An antibody Fv against a restriction endonuclease

The target is a restriction endonuclease from Pseudomonadota, possibly one domain of it: MPKKNTNARYRTEAFERQNGRCIYCDAQMWLGGALAQRAFGEAHGIRPRAARAFKATAEHLVPRQNGGRTDRDNIAAACRLCNMRRHRRKWQLTPEQFRAHVQRRLAAGRWR

The starting Fv, its heavy (H:) and light (L:) chains each numbered sequentially, is: VH: EVQLVQSGAEVKKPGASVKVSCKASGYTFTSSNMYWVRQAPGQGLEWIGEINVSFGSTNFNEKFKSRATLTVDTSTSTAYLELSSLRSEDTAVYYCARNNLDTYWGQGTLVTVSS VL: DIQMTQSPSSLSASVGDRVTITCKASQNIIDRLAWFQQKPGKAPKGLIRSAKYLQSGVPSRFSGSGSGTDFTLTISSLQPEDFATYYCQQTYDIPYTFGQGTKVEIK

Here is the predicted structure of the unmutated complex.
């Protein structure tokens, strides 16, 4: 019987193998609840509300709308901002294309 | 079982390059980053950099960034470190390590740089 | 670069002793810290990830604690096979720096 939170399990595994960094923007992320959010904010000198964008999420490399499954090989960790922006696009980029897009935007100072 | 098997010891002259291989088995190669770390004789551990095996993207210690190249060959499950413009202070054991919930290390490759 | 300072640099202890090694980060690294064991002539072996999580196959006498800047590795009952050098490593920000090591000698 599959668990309802397999996304969370695979995200946590990805988070650890990525050293807590977003697969797209390379920003440090956090996992957990309000205490983890506050600790992240303190470590980075930002308010807890601003830390929300850096929460680690389960990133489907092949999106579900394109037939992607929830399995260990298809789940990476991405910060909330990158995850939301990738999946809002009408035509989704591959993970490689999206990373390149994010890195170009970061270099221009236009991602966050 | 996870195994990382590295290429054999090398002796190089200053100014040369070296390429160390790290062949992985026992896990999905593309699911983990690969670290490279070195240890000079009698000294501690120094992180060189990492490669995301799926994307081929890299992060480096700035100390090595201009001389180090990290690559992977997914068809052979092998990661490579190439270090150019070698100096005597580059004499060290070079390790690959898989970065995941459990960290596994290769056996190490001694690179000796001497005239 | 984030500096990692281990204490002590070396220690001698008897079999059965409780051994404590500390690692201090030059800035807040939350819980992004790993512990490794290295025996002479061998590759390092992972012991603990994320400050407190024991890696597979590591004896339960090893434990880790701490967060922020101050971290501790504890061996609850030292065994003869625990003679080794121990390293902490932060994985918070590149370069992922190691502590200078703590050599544990059995009396």
């Amino acid at each position: 019987m599959p668990k309802k939170n397999t996304n969370a399990r695979y995200r946590t595994e990805a988070f650890e193998r990525q050293n807590g960094r977003c697969i797209y923007c390379d920003a440090q992320m956090w996992l957990g609840g309000a205490l983890a959010q506050r600790a992240f904010g303190e470590a980075h000198g930002i308010r807890p509300r601003a830390a929300r964008a850096f929460k680690a999420t389960a990133e489907h490399l092949v999106p579900r709308q394109n037939g992607g499954r929830t399995d260990r090989d298809n789940i990476a960790a991405a910060c909330r901002l990158c995850n939301m922006r990738r999946h809002r696009r009408k035509w989704q980029l591959t993970p490689e294309q999206f990373r390149a897009h994010v890195q170009r935007r970061l270099a221009a100072g236009r991602w966050r | 079982e996870v195994q990382l098997v590295q290429s054999g010891a090398e002796v190089k002259k200053p100014g040369a390059s070296v390429k160390v291989s790290c062949k992985a088995s026992g896990y999905t190669f593309t699911s983990s980053n690969m670290y490279w770390v070195r240890q000079a004789p009698g000294q501690g551990l120094e992180w060189i950099g990492e490669i995301n095996v799926s994307f081929g993207s890299t992060n480096f210690n700035e100390k090595f960034k201009s001389r180090a190249t990290l690559t992977v060959d997914t068809s052979t499950s092998t990661a490579y470190l190439e270090l150019s413009s070698l100096r005597s202070e580059d004499t060290a054991v070079y390790y690959c390590a898989r970065n995941n919930l459990d960290t596994y290390w290769g056996q190490g490759t001694l690179v000796t740089v001497s005239s | 670069d984030i500096q990692m300072t281990q204490s002590p640099s070396s220690l001698s202890a008897s079999v059965g002793d409780r051994v404590t090694i500390t690692c201090k980060a030059s800035q807040n690294i939350i819980d992004r810290l790993a512990w490794f064991q290295q025996k002479p002539g061998k590759a390092p072996k992972g012991l603990i990830r994320s400050a407190k999580y024991l890696q597979s196959g590591v004896p339960s006498r090893f434990s880790g604690s701490g967060s922020g800047t101050d971290f501790t590795l504890t061996i609850s009952s030292l065994q003869p096979e625990d003679f080794a050098t121990y390293y902490c490593q932060q994985t918070y920000d590149i370069p992922y720096t190691f502590g200078q090591g703590t050599k544990v000698e059995i009396k």

All structures and binding effects here are computed, not measured.

1. We mutate H:phenylalanine 55 to tyrosine and L:aspartate 93 to arginine, and computed binding goes down sharply. Originally, H:Phe55 rests against target Ile23, Pro95, Glu96 and Arg99, while L:Asp93 forms a salt bridge with target Arg21 (unprefixed residues always belong to the target). The variant cannot be placed reliably, so repulsion from Arg21 is only a plausible cause.

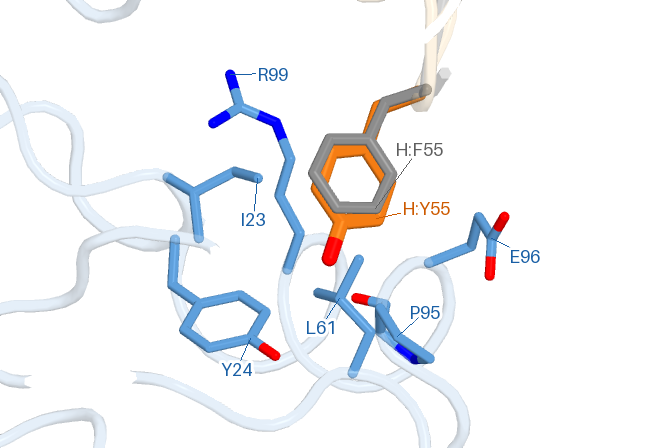
H:phenylalanine 55 to tyrosine, overlaid on the parent's pose near Ile23, Pro95, Glu96 and Arg99, with the old side chain gray, the new orange and the target blue. The close-ups each come from a single predicted structure, whose polar contacts are dashed; only those that persist from model to model count as bonds in the text.

2. With H:tyrosine 35 to phenylalanine and L:arginine 49 to lysine, predicted binding is essentially unchanged. H:Tyr35's hydrogen bond to Asn19 disappears with its hydroxyl, and the salt bridge from L:49 to Glu16 fades to a glancing contact. Neither seems essential, though lysine does keep a positive charge nearby. We keep the parent.

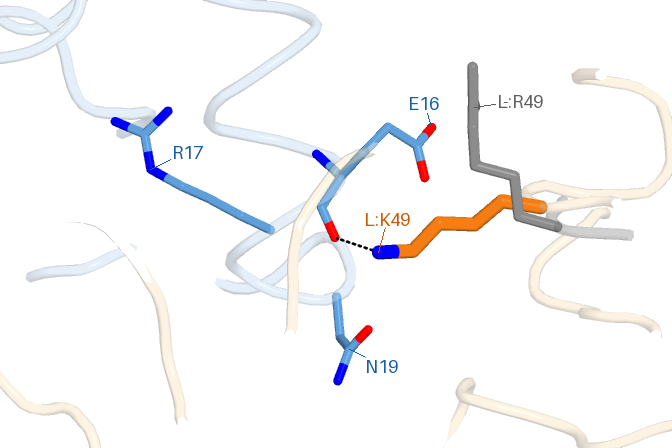
L:arginine 49 to lysine, with Glu16, Arg17 and Asn19.

3. Changing L:threonine 91 and L:tyrosine 92 both to asparagine is predicted to impair binding severely. In the parent, L:Thr91 touches Asn19, and L:Tyr92 lies against Gln28 and His44, hydrogen-bonding to His44 and, through backbone, to Arg21 and Gln28. No dependable pose emerges, but losing that broad ring probably matters.

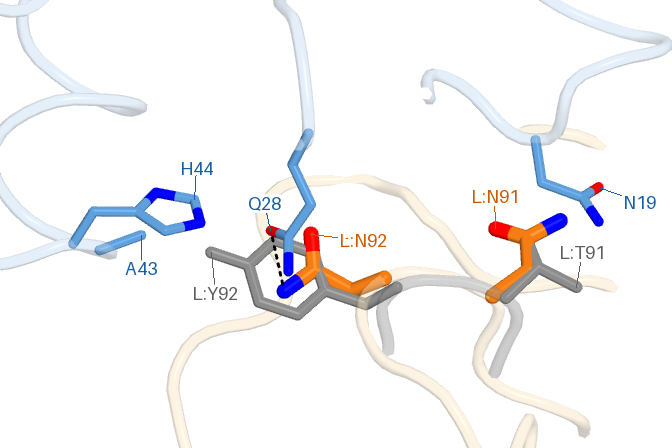
L:threonine 91 and L:tyrosine 92 to asparagine, with Asn19, Gln28, Ala43 and His44.

4. H:asparagine 99 to lysine, with L:tyrosine 96 to leucine, is expected to enhance affinity. Lysine keeps the hydrogen bond to Asn19 and trades Arg17's backbone for Glu16's, bringing positive charge toward an acidic residue. The smaller L:Leu96 largely releases Asn19, which gains a hydrogen bond from H:Glu50, while L:Arg32 moves from Glu16 to Gln28. Either mutation could be responsible, and both enter the new parent.

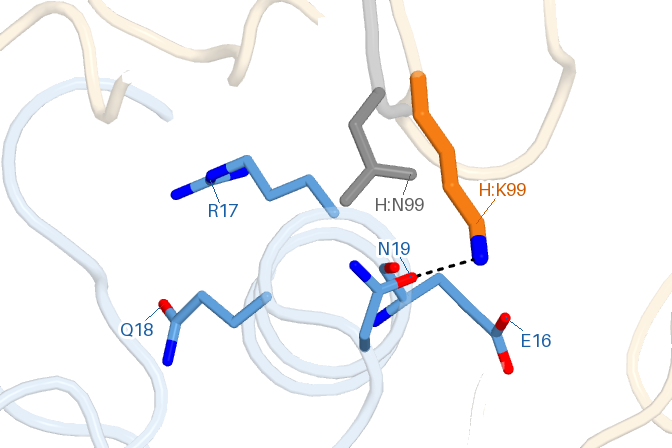
H:asparagine 99 to lysine, with Glu16, Arg17, Gln18 and Asn19.

5. Next come H:phenylalanine 55 to tryptophan and L:arginine 49 to glutamate, a pair computed to be highly unfavorable. Tryptophan keeps the old contacts and adds Glu96. At L:49, however, a salt bridge gives way to a negative charge beside Glu16, and that repulsion is the likelier cause.

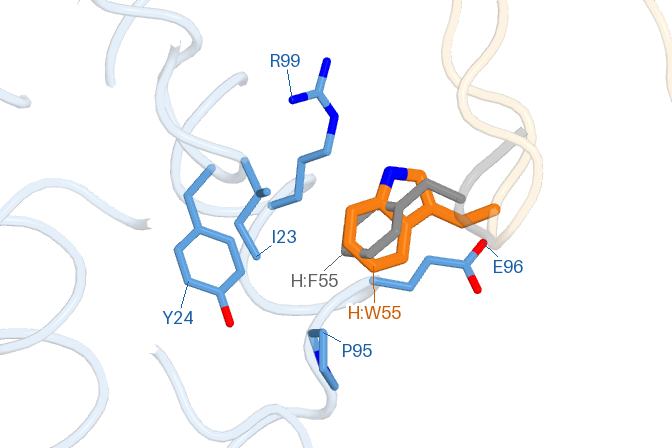
H:phenylalanine 55 to tryptophan, with Ile23, Tyr24, Pro95, Glu96 and Arg99.

6. When H:phenylalanine 55 to tryptophan accompanies L:arginine 32 to glycine, computed binding goes down steeply. The larger ring exchanges Arg99 for Glu96. Glycine has no side chain to replace L:Arg32's hydrogen bonds to Gln28 and the Met29 backbone, so both mutations may contribute.

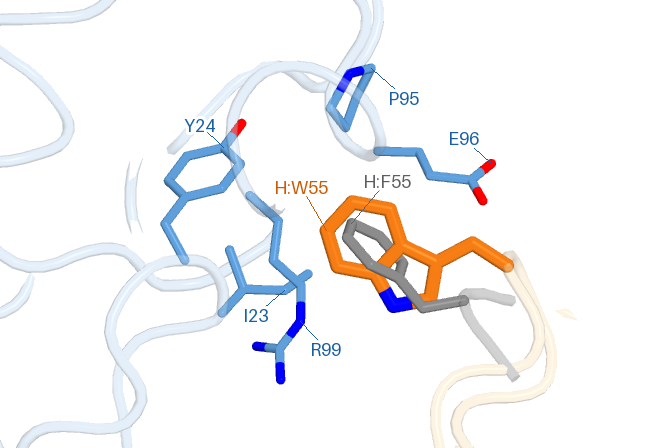
H:phenylalanine 55 to tryptophan, beside Ile23, Pro95, Glu96 and Arg99.

7. H:asparagine 33 to glutamine plus H:serine 57 to aspartate is expected to reduce affinity. Aspartate turns a faint contact with Arg99 into a salt bridge, but H:Phe55 loses its hold on that arginine. The longer glutamine also gives up H:Asn33's hydrogen bond to the Arg17 backbone. A new salt bridge need not repay such losses.

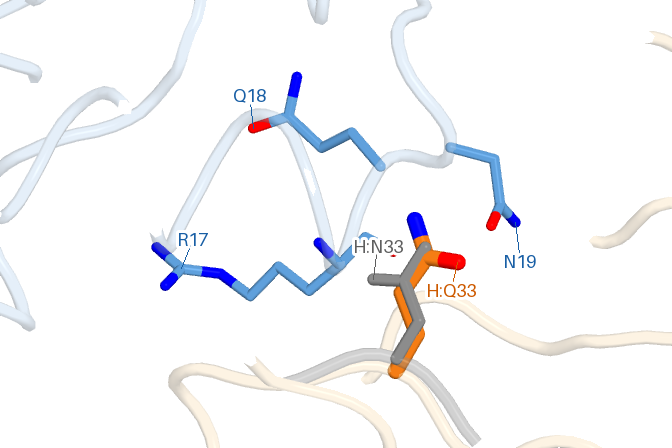
H:asparagine 33 to glutamine, with Arg17, Gln18 and Asn19.

8. We try L:arginine 49 to isoleucine and L:serine 50 to threonine, which are predicted to impair binding greatly. Threonine preserves the hydrogen bond to Glu16, and isoleucine still touches that residue but cannot pair with its charge. L:Arg32 turns to Glu16, abandoning Gln28 and Met29. Charge at L:49 may thus matter more than bulk.

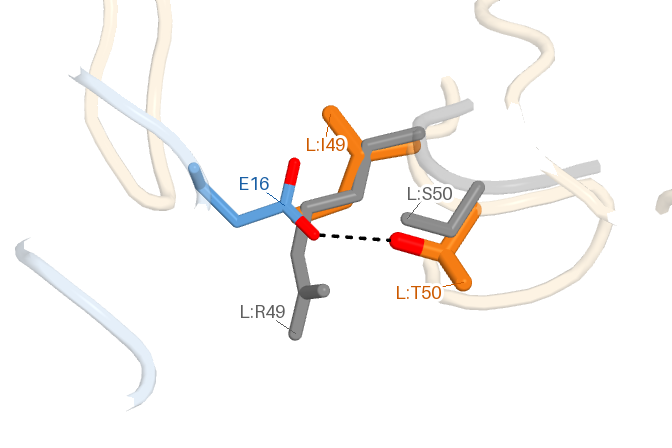
L:arginine 49 to isoleucine and L:serine 50 to threonine, with Glu16.

9. Combining H:phenylalanine 55 to tryptophan with H:lysine 99 to arginine makes computed binding go down. Arginine reproduces lysine's hydrogen bonds, yet H:Leu101 and L:Arg49 no longer pack against Glu16. Tryptophan gains Glu96 but leaves Ile23 and Arg99. The milder decline suggests that the light-chain mutations added to the damage in steps 5 and 6.

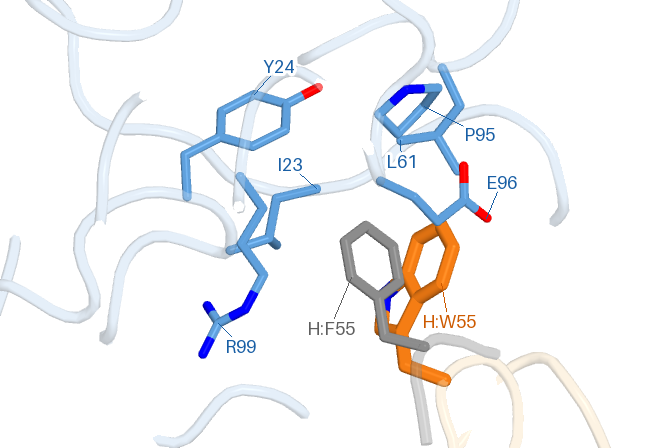
H:phenylalanine 55 to tryptophan, near Ile23, Leu61, Pro95, Glu96 and Arg99.

10. H:serine 31 to aspartate with L:arginine 49 to asparagine is computed to be strongly unfavorable. Aspartate retains the backbone hydrogen bond to Arg17 and reaches Arg72, but sits close to the like-charged Asp73. Asparagine, short and neutral, forfeits the Glu16 salt bridge. Both mutations plausibly worsen the electrostatics.

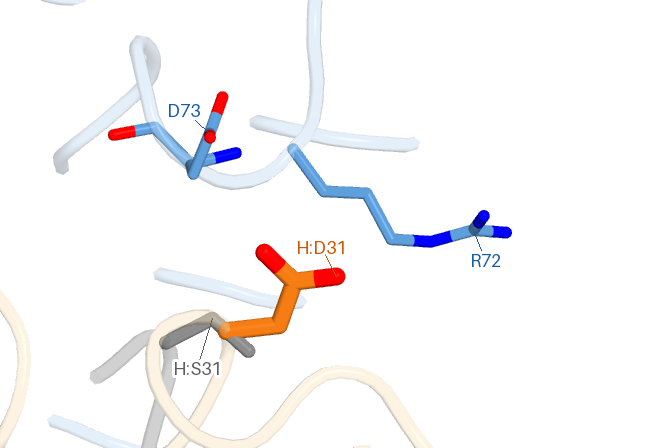
H:serine 31 to aspartate, with Arg72 and Asp73.

11. Mutating H:asparagine 100 to glycine and L:isoleucine 94 to tyrosine is predicted to improve binding. Tyrosine lays its ring against Arg21, which isoleucine only grazed. H:Asn100 made just marginal contacts with the helix from Glu13 to Arg17, and glycine may let the loop settle. H:Thr28 gains a hydrogen bond to Asp73 and H:Ser32 meets Arg17, although H:Asn33 and H:Glu50 lose their hydrogen bonds. We carry both mutations forward, without knowing their separate shares.

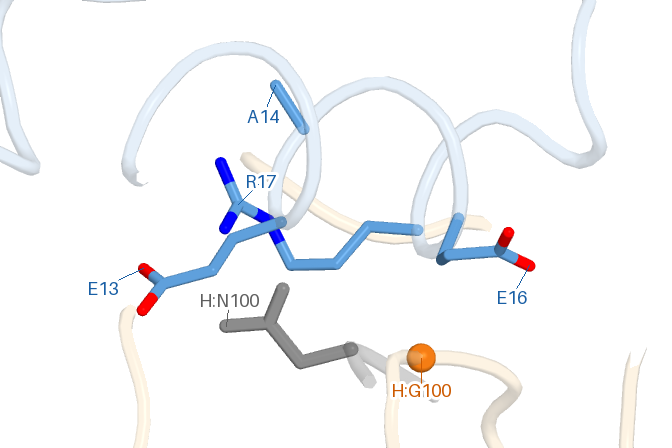
H:asparagine 100 to glycine, with Glu13, Ala14, Glu16 and Arg17.

12. For L:isoleucine 30 to valine and L:threonine 91 to isoleucine, computed binding goes down. L:Ile30 spans the hydrophobic patch of Ala39, Phe40 and Ala43, whereas valine, one carbon smaller, reaches only Ala39. The backbone hydrogen bond from L:91 to Asn19 also goes, and L:Arg32 shifts from Met29 to Phe15 and Glu16.

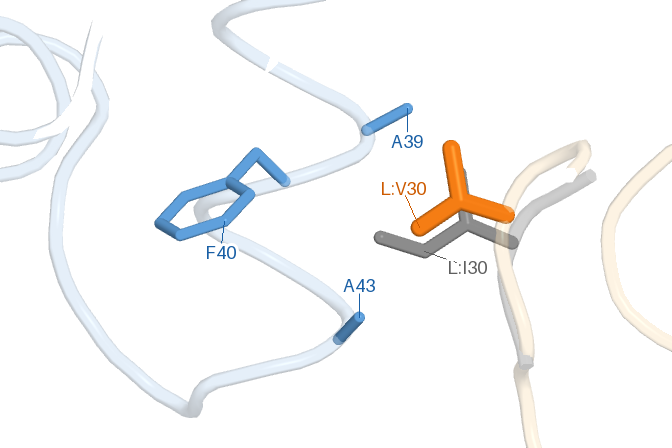
L:isoleucine 30 to valine, with Ala39, Phe40 and Ala43.

13. Pairing L:threonine 91 to isoleucine with L:aspartate 93 to histidine leaves expected affinity about level. The Asn19 hydrogen bond is again lost, and histidine trades the Arg21 salt bridge for a hydrogen bond to Gln28. Unless histidine is compensating, L:Ile91 is tolerated, which points to the valine in step 12. The parent stays.

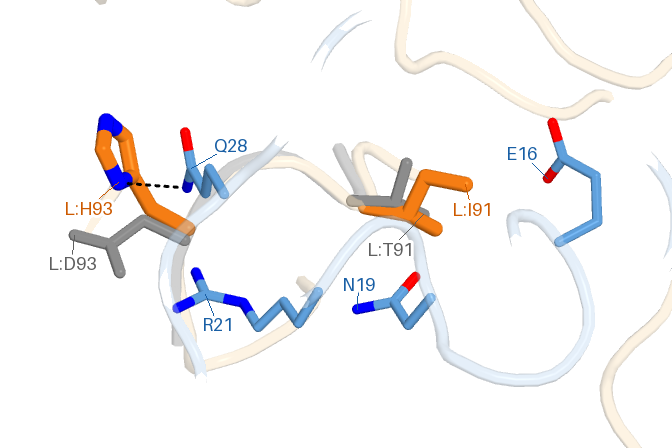
L:threonine 91 to isoleucine and L:aspartate 93 to histidine, with Glu16, Asn19, Arg21 and Gln28.

14. H:leucine 101 to isoleucine and L:tyrosine 94 to aspartate together are computed to be unfavorable. Isoleucine lies against Glu13 and Glu16 just as leucine does. Aspartate, despite its complementary charge, hardly reaches Arg21, so the missing ring is the more visible loss.

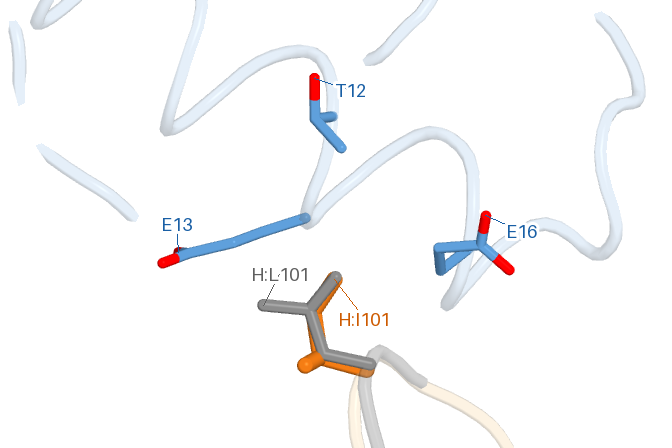
H:leucine 101 to isoleucine, with Thr12, Glu13 and Glu16.

15. We mutate H:leucine 101 to asparagine and L:tyrosine 94 to threonine, and the pair is expected to reduce affinity substantially. Threonine only brushes Arg21, while asparagine keeps Glu13 but loses Glu16. The steeper fall than in step 14 suggests that H:101 needs a nonpolar side chain against these glutamates' carbon stems.

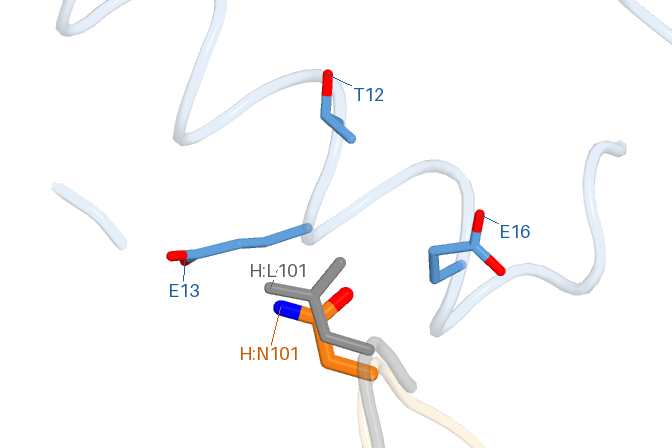
H:leucine 101 to asparagine, with Thr12, Glu13 and Glu16.

16. With H:serine 31 to tyrosine and L:tyrosine 94 to lysine, computed binding scarcely moves. H:Tyr31 gives up serine's hydrogen bonds to Arg17, instead touching Leu61 and hydrogen-bonding to Glu96. L:Lys94 makes no lasting contact. Gains at H:31 may offset the lost packing on Arg21, or that packing may be dispensable. We retain the parent.

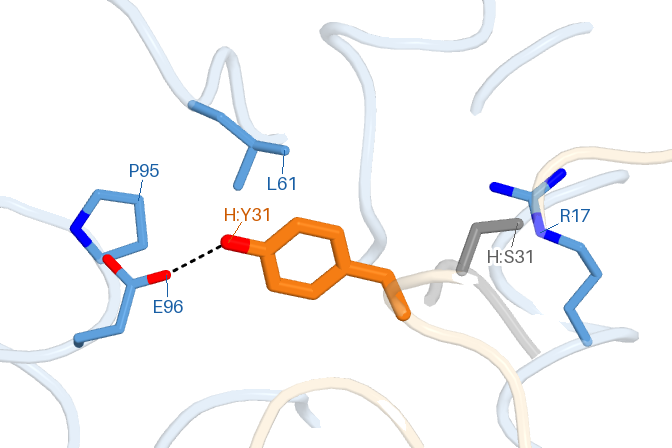
H:serine 31 to tyrosine, with Arg17, Leu61, Pro95 and Glu96.

The best design comes from step 11 and carries H:Lys99, H:Gly100, L:Tyr94 and L:Leu96. Its interface is confidently modelled, and its predicted binding is far better than at the start: VH: EVQLVQSGAEVKKPGASVKVSCKASGYTFTSSNMYWVRQAPGQGLEWIGEINVSFGSTNFNEKFKSRATLTVDTSTSTAYLELSSLRSEDTAVYYCARKGLDTYWGQGTLVTVSS VL: DIQMTQSPSSLSASVGDRVTITCKASQNIIDRLAWFQQKPGKAPKGLIRSAKYLQSGVPSRFSGSGSGTDFTLTISSLQPEDFATYYCQQTYDYPLTFGQGTKVEIK

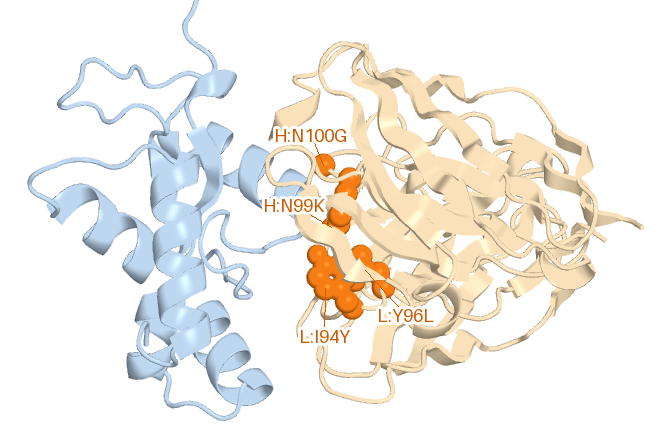
The final complex, with the target pale blue, the binder pale orange and the mutated side chains as orange spheres.

So what does this target want? Because mutations came in pairs, each preference is an inference. Around Glu16, the predictions favor positive charge at L:49 and lysine at H:99, which ends up salt-bridged to Glu16 and resting on Asn19. Beside these, they favor glycine at H:100 and nonpolar leucine at H:101.

They also favor isoleucine at L:30 to cover the Phe40 patch, arginine at L:32 to reach Met29, and tyrosine at L:92 against Gln28 and His44. Arg21 is met by L:Asp93 and L:Tyr94, though each was replaced once without net predicted cost. H:Ser31 and H:Ser32 hold Arg17, and H:Phe55 rests on Glu96 and Arg99.

The predictions argue against neutral or acidic residues at L:49, like charges facing Asp73 or Arg21, a larger ring at H:55, and shrinking the side chains that cover the target at L:30, L:32 and L:92.